Mutating a minibinder against lumazine synthase

The target is 6,7-dimethyl-8-ribityllumazine synthase from Pediococcus pentosaceus: MTEYLGTFNGSKLKIAIIVARFNDLVTKRLLDGAFQTLAQNGVSKEDIDIYWVPGAFEIPRVAQKISQKGNVDGIITLGAVVRGETSHYESVCSGVTSGIAQIALEGKVPVMFGVLMTENMEQALNRAGGKAGNKGSECATGLLEMIDIEQTIDRE

The starting design is a minibinder of 63 residues: MKKKAVVIEDNGAIIVVPEYEKGKEYIIPRIKYKIIAKAISEPIENNDYLIGFTTEIKKIKLN

Computed backbone of the complex, before any changes:
């Protein structure tokens, strides 16, 4: 039996972060968490590209373009969809989830799903540096681990 | 053809799994620990994939 366990070494990695402007009180905190965590694990600021998009539903298209260009090692997607902000909450959540998952599986680099889908703003804030941690930070550590695992597999 | 199954973890990682069913448990290795994750959502289905969310229910130290 062979186990592949990743590490958190971020040196020499180029990372793209896609972040939605909608609910930016939340998403700016997600971005801060992701950025700080990448830096703490050795990713240079010059190697982090930040792509602001209008809302969560624009994330899949931008992620696809970035993944297809092939000039980054991993992608973090950050957004916040809060119930009651649109009459289409379930459709938006489903479409964003399906789109990001498909691009992650069909692309050449790991893509982390950091889109919060909550009942209210308090829940979103609690997951963006509040009582429930920071989803952006969690995505950053998870991305570094997945990049290392996938690079290990590629070396054989 | 059988659709591939995918889970999205608490940290946003997207992982292919052999099958997805709400309530199913997965053993997922991490650095210095393993987690047991439980499928908590009804699946989302598109043309290619069956997609669900998992949450960590237990952490097991490896060392």

The site spans a target strand containing Met112 and Phe113, a helix that includes Thr97 to Glu106, a second helix bearing Glu138 and Glu145, and the N-terminal segment. The binder lays its second strand against the target strand, covers the first helix with side chains from several strands, and reaches toward Glu145 with the loop around its residue 31. All structures and binding effects described here come from computation, and none has been measured. Each variant is built on and compared with the working design, meaning the best one so far, and mutations always refer to the binder.

Variant 1. P29D is predicted to bind much more weakly. Binder Pro29, on the third strand, only grazes target Leu5 and Glu145, and the variant cannot be placed on the target with confidence. One plausible cause is that aspartate brings a negative charge close to that of Glu145. The starting design remains the working design.

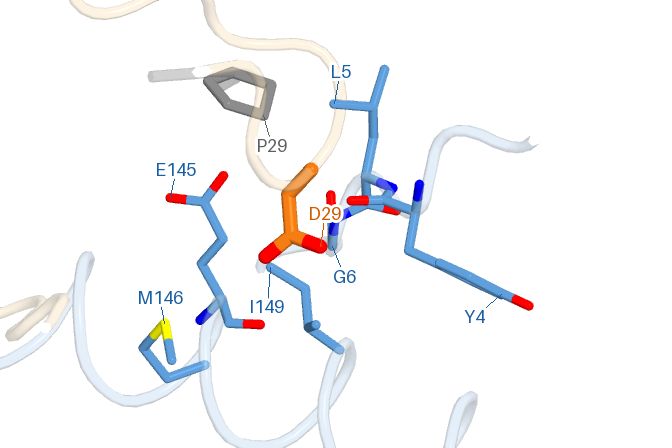
P29D is laid onto the earlier design's pose near target Leu5, Glu145 and Ile149, with the old side chain in gray, the new one in orange and target residues in blue. These views use one predicted model apiece and draw its polar contacts as dashes; only those that persist from model to model count as bonds in the text.

Variant 2. For G12A+I44T, the predicted effect is strongly negative. Binder Gly12 makes a backbone hydrogen bond with target Phe113, and binder Ile44 rests on target Thr97. No reliable pose emerges for the variant. An added methyl group might crowd the paired strands, or threonine might offer too little nonpolar surface, but the two effects cannot be separated. Both mutations are dropped.

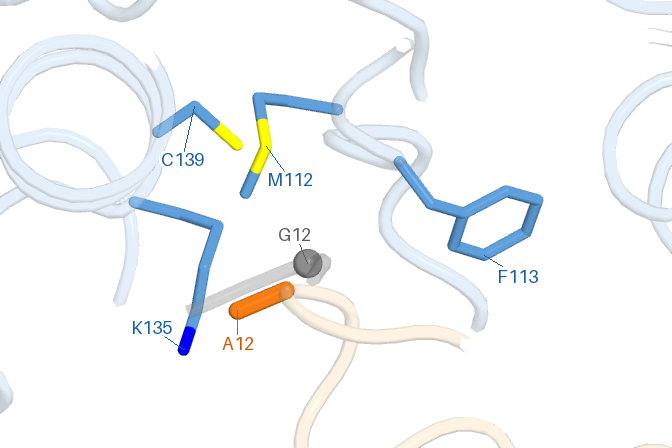
G12A is shown with target Met112, Phe113, Lys135 and Cys139.

Variant 3. I14W+I31V is predicted to bind far worse, and neither mutation is kept. Binder Ile14 sits among target Ile100, Ala101, Ala104 and Phe113. Binder Ile31 lies against target Gly6, Thr7, Phe8 and Glu145, with a backbone hydrogen bond to the last. The new arrangement is uncertain. Tryptophan may be too large for the space between helix and strand, although the shorter side chain at 31 could also contribute.

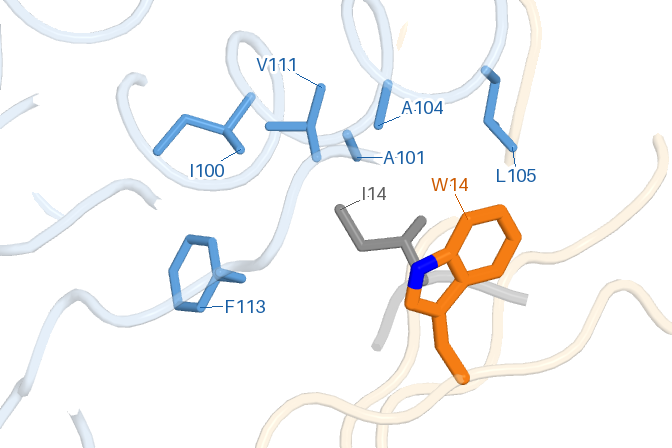
I14W is overlaid on the earlier design's pose among target Ile100, Ala101, Ala104 and Phe113.

Variant 4. R30Q leaves predicted binding essentially unchanged. The binder's loop residue Arg30 brushes target Leu5 and Glu145, while glutamine brushes only Glu145. Elsewhere, binder Ile44 picks up a contact with target Ser94. The arginine appears to contribute little in this design, but with nothing gained by replacing it, it stays.

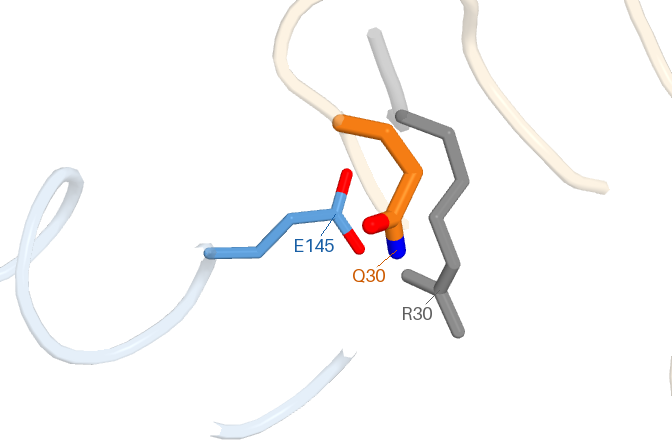
R30Q is shown beside target Glu145.

Variant 5. With A13H+F53Q, predicted binding is much weaker. Binder Ala13 touches target Met112, and binder Phe53 covers target Thr97, Phe113 and Met117. The variant has no dependable pose. It replaces a methyl group with a bulky polar ring and removes an aromatic ring from a largely hydrophobic patch, and either could be costly. The pair is discarded.

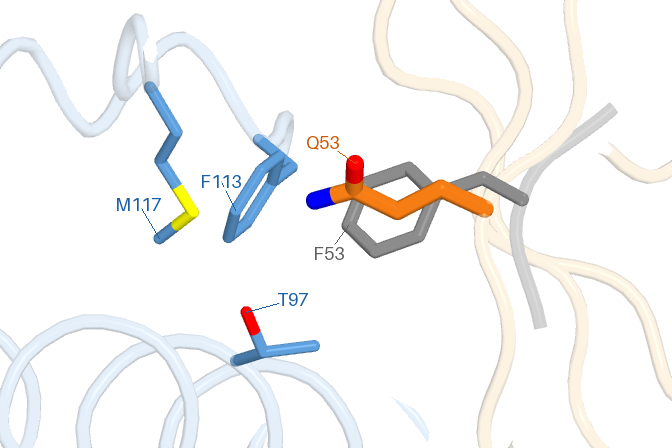
F53Q is shown with target Thr97, Phe113 and Met117.

Variant 6. I31P+F53Y is predicted to bind worse and is set aside. Its placement is unclear, so the fate of the old contacts is unknown. Proline restricts the backbone and has no amide hydrogen, which could disturb the hydrogen bond from binder residue 31 to target Glu145. Tyrosine keeps the ring at 53 but adds a hydroxyl that may lack a partner near target Phe113 and Met117.

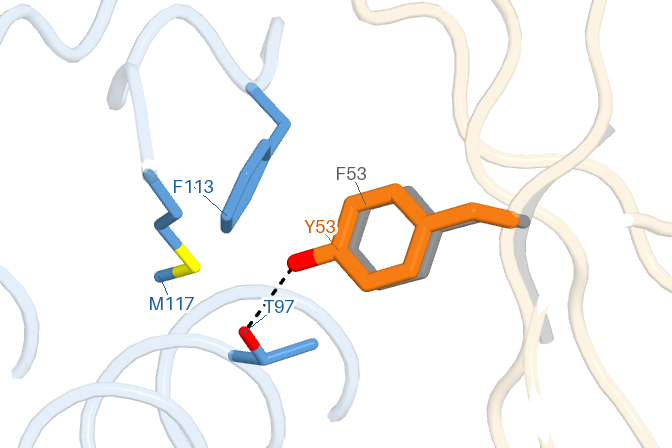
F53Y appears alongside target Thr97, Phe113 and Met117.

Variant 7. The predicted effect of A13I+R30L is negative. Binder Ile13 keeps the contact with target Met112 and extends to Met146, while binder Leu30 leans on target Glu145, which the arginine hardly reached. These added contacts do not explain the loss. A branched side chain may be a tight fit at 13, or leucine may be a poor neighbor for a carboxylate. Neither is adopted.

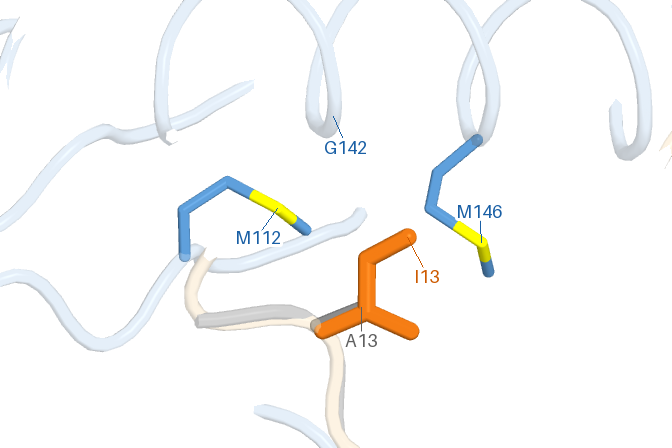
A13I is shown with target Met112, Gly142 and Met146.

Variant 8. N11Q+R30P is predicted to bind far more weakly. Binder Asn11 lies on target Glu138, just before the strand pairing at Gly12, whereas binder Arg30 is only lightly engaged. The variant yields no trustworthy complex. Since glutamine is tolerated at 30, proline's backbone constraint is a more likely problem than the loss of arginine, though the longer side chain at 11 may equally be responsible. The working design stands.

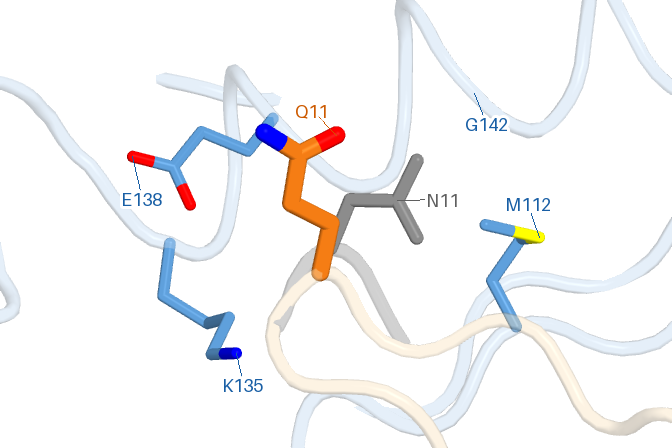
N11Q is shown among target Met112, Lys135, Glu138 and Gly142.

Variant 9. A13I+R30N is predicted to bind worse. It is uncertain whether the binder still meets target Met112 and Glu145 as before. Isoleucine at 13 has now accompanied a predicted loss with both a nonpolar and a polar residue at 30, which casts suspicion on it without isolating its effect. The starting residues are retained.

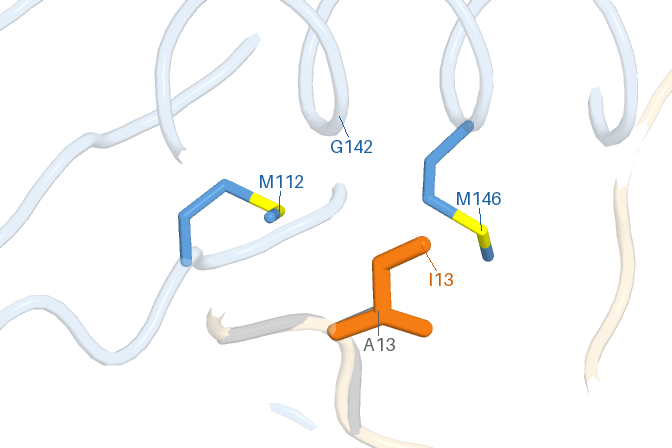
A13I is drawn next to target Met112, Gly142 and Met146.

Variant 10. For I14Y+N46L, the prediction is much weaker binding, and the pair is rejected. No pose can be assigned with confidence. Like tryptophan, tyrosine may overfill the space that binder Ile14 occupies beside target Ala101 and Ala104. Leucine also cannot make the side-chain hydrogen bond that an asparagine at 46 can offer target Ser98, so there is a second possible cause.

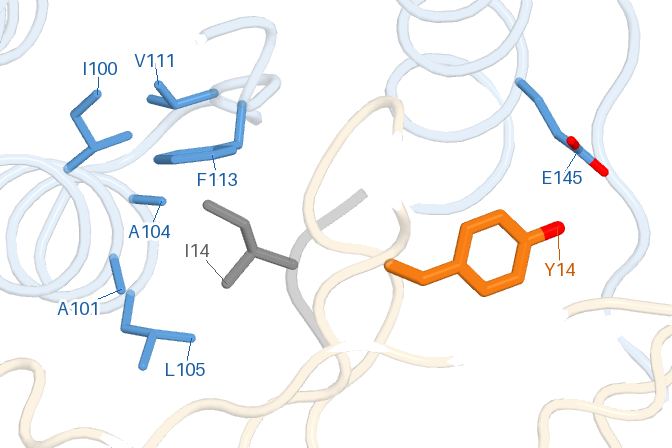
I14Y is superimposed on the earlier design's pose near target Ile100, Ala101, Ala104 and Phe113.

Variant 11. I14V+I31L is predicted to bind more tightly and becomes the working design. Binder Val14 keeps target Ala101 and Ala104, leaves Ile100 and Phe113, and gains Leu105. Binder Leu31 gives up the contacts with target Gly6, Thr7, Phe8 and Glu145, including the hydrogen bond, and rests on Leu5. Binder Ile44 and Tyr49 gain packing against target Ser94 and Glu106 respectively, while binder Ala13 loosens from target Met112. The smaller valine may let the binder settle more comfortably on the helix, but the credit belongs to the pair.

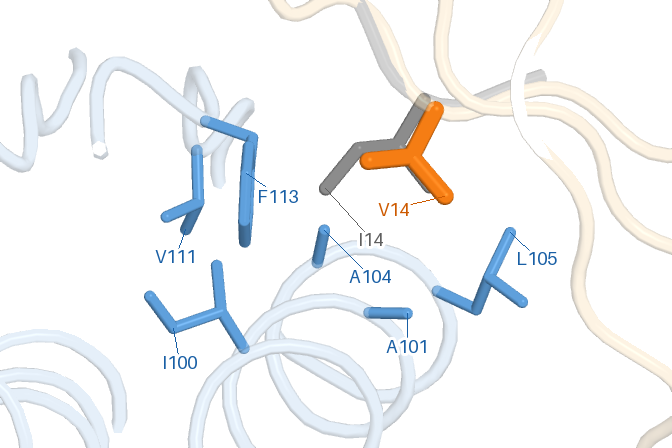
I14V is shown among target Ile100, Ala101, Ala104, Leu105 and Phe113.

Variant 12. A13V+L31F has a negative predicted effect. Where binder Ala13 scarcely reaches target Met112, valine contacts Met112, Gly142 and Met146. At binder position 31, phenylalanine loses target Leu5 and merely skims Gly6. That lost packing could account for the result, but enlarging residue 13 has also again coincided with a decline despite added contacts. Ala13 and Leu31 stay.

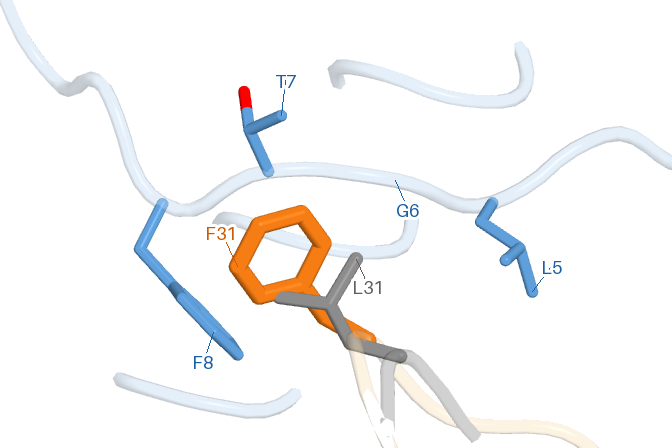
L31F is shown with target Leu5, Gly6, Thr7 and Phe8.

Variant 13. P29K is predicted to bind better and is carried forward. Binder Pro29 has only a faint contact with target Leu5, lysine has no persistent partner at all, and binder Leu31 loses its hold on Leu5. Direct contacts therefore do not explain the gain. Together with the result for aspartate, it suggests a longer-range preference for positive charge near the acidic surface around target Glu145. Removing proline may also free the adjoining loop.

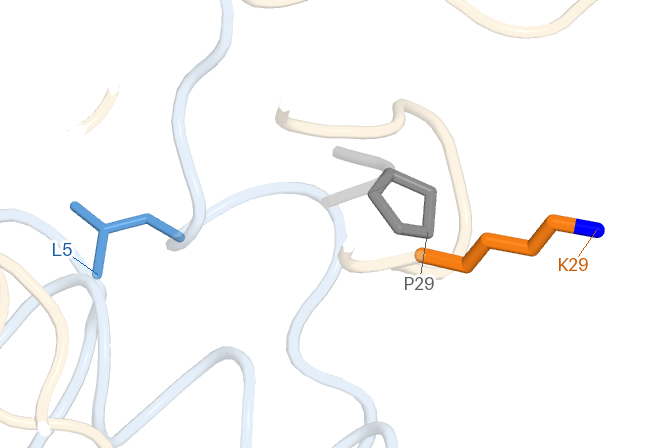
P29K is shown near target Leu5.

Variant 14. N46H makes no appreciable difference to predicted binding. In the working design, binder Asn46 hydrogen-bonds to target Ser98 and Gln102. Histidine keeps the bond to Gln102 and packs against Ser98 instead. Binder Asn47 takes over a hydrogen bond to Gln102 from binder Asp48, which also moves away from the like charge of target Glu106. Binder Ala13 regains target Met112, and binder Ile44 loses target Ser94. These exchanges seem to cancel, and Asn46 remains.

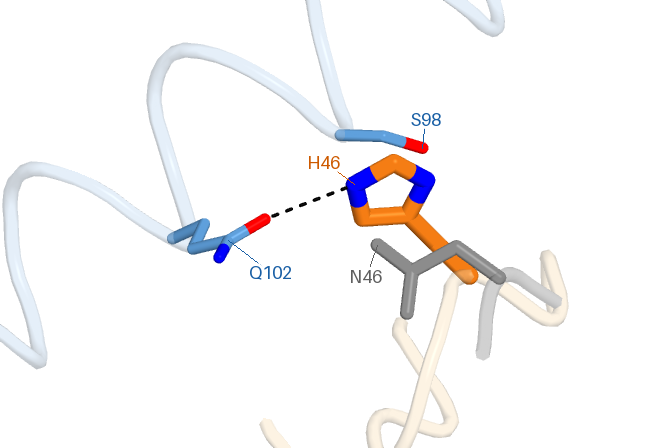
N46H is shown with target Ser98 and Gln102.

Variant 15. With V16P+R30K, the binder is predicted to bind more tightly, and both mutations join the working design. Binder Val16 only brushes target Leu105, whereas the proline ring sits against it. Binder Arg30 has by now formed a salt bridge with target Glu145; lysine loses that bridge but lies along both Glu145 and Ile149. Binder Ala13, Ile15 and Leu31 also gain contacts with target Met112, Met146 and Thr152 respectively. Broader packing plausibly outweighs the lost ion pair, although neither mutation is tested alone.

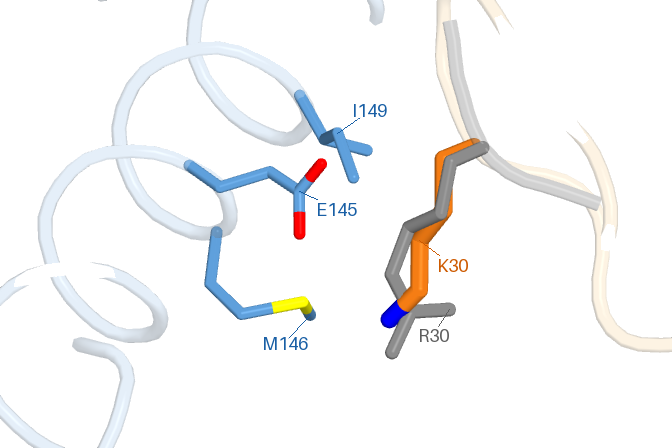
R30K is shown beside target Glu145, Met146 and Ile149.

Variant 16. V14E is predicted to bind far worse. Binder Val14 nestles against target Ala101, Ala104 and Leu105, and with glutamate there the binder has no well-defined pose. Burying a carboxylate among these nonpolar groups would strip away its water without supplying a compensating partner. This single mutation is direct evidence that position 14 is sensitive, and valine is kept.

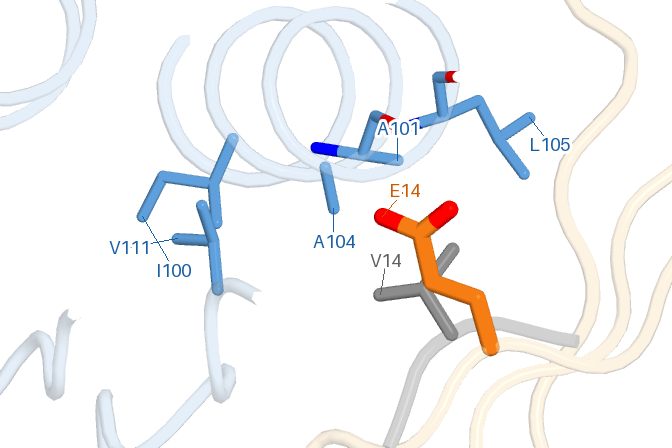
V14E is laid onto the earlier design's pose among target Ala101, Ala104, Leu105 and Val111.

Variant 17. The predicted effect of L62V is neutral. Position 62 lies in the binder's C-terminal loop, where neither leucine nor valine makes a lasting contact with the target. A conservative change at such a position has little to act on, and the working design keeps leucine.

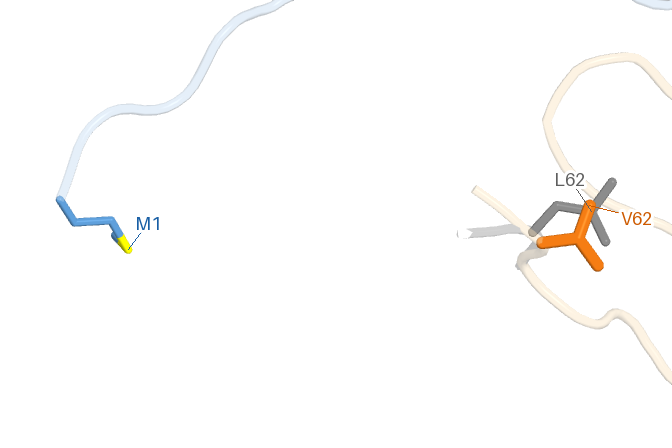
L62V is shown with target Met1.

Variant 18. V6R+P16F is predicted to bind much more weakly and is not taken up. Binder Val6 and Pro16, on the first and second strands, both press on target Leu105. How the variant would sit is unresolved. A long charged side chain and a large ring probably cannot reproduce the fit of these compact nonpolar residues, though either mutation alone might cause the loss.

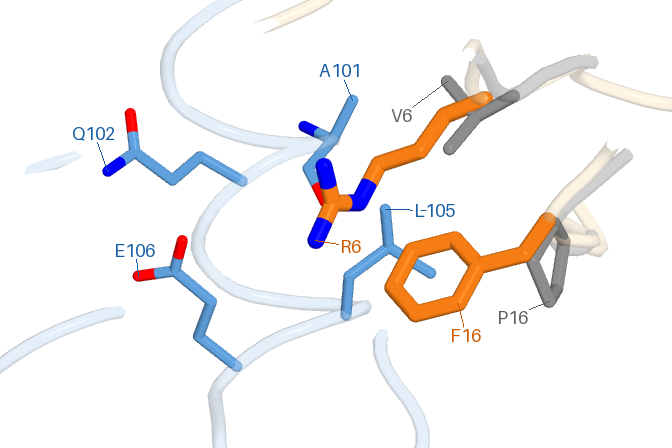
V6R+P16F is overlaid on the earlier design's pose near target Ala101, Gln102, Leu105 and Glu106.

Variant 19. For I8V+I44S, predicted binding is weaker. Binder Val8 still contacts target Phe113, as isoleucine does. Binder Ser44, however, loses target Ser94 and hardly reaches Thr97, and a new contact from binder Ile51 to Thr97 apparently does not compensate. The loss of nonpolar bulk at 44 is the more visible change and is consistent with the earlier threonine variant, but both come with a second mutation. The two isoleucines are retained.

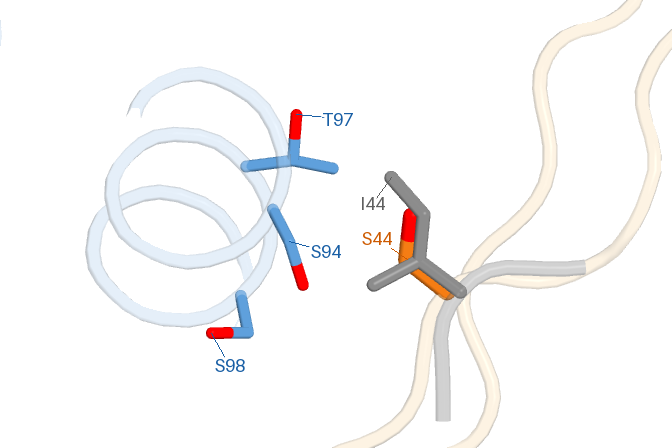
I44S is shown with target Ser94, Thr97 and Ser98.

The best design overall is variant 15, which carries I14V+V16P+P29K+R30K+I31L. It has a confidently modelled interface and is predicted to bind far better than the starting design.

Its sequence is: MKKKAVVIEDNGAVIPVPEYEKGKEYIIKKLKYKIIAKAISEPIENNDYLIGFTTEIKKIKLN

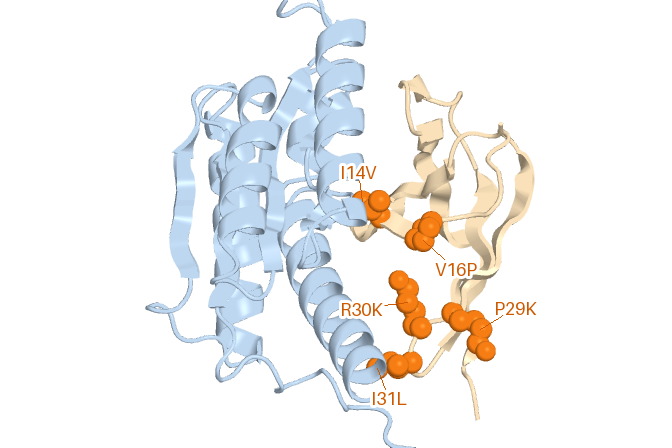
The whole final complex is shown with the target in pale blue, the binder in pale orange and the side chains that differ from the start as orange spheres.

Against this target, the predictions favor a paired strand surrounded by closely fitted nonpolar side chains. Binder Gly12 bonds to the backbone of target Phe113, with Ala13 and Ile15 beside it on the target's Met112 and Met146 patch. Position 14 suits a compact hydrophobic residue such as valine against target Ala101, Ala104 and Leu105, and binder Val6 and Pro16 complete the cover over Leu105. Binder Ile8, Ile44, Ile51 and Phe53 supply nonpolar surface to target Phe113, Met117 and the helix from Ser94 to Ala101, while binder Tyr49 hydrogen-bonds to target Glu106.

Near the target's acidic helix, the predictions favor lysine at binder position 29. They also support Lys30 along target Glu145 and Ile149, and Leu31 against target Asp148, Ile149 and Thr152, though each arrives as part of a pair. Binder Lys32 on target Leu5 and Tyr33, hydrogen-bonded to target Glu145, round out this edge.

The clearest things to avoid are acidic residues at binder positions 14 and 29. Paired mutations also argue, less directly, against larger residues at 12 and 13, aromatic rings at 14, bulky replacements at 6 and 16, proline at 30 or 31, and polar substitutions at 44 and 53. Extra contacts alone do not ensure better predicted binding, and a hydrogen bond or salt bridge can be given up in a design that is predicted to bind better overall.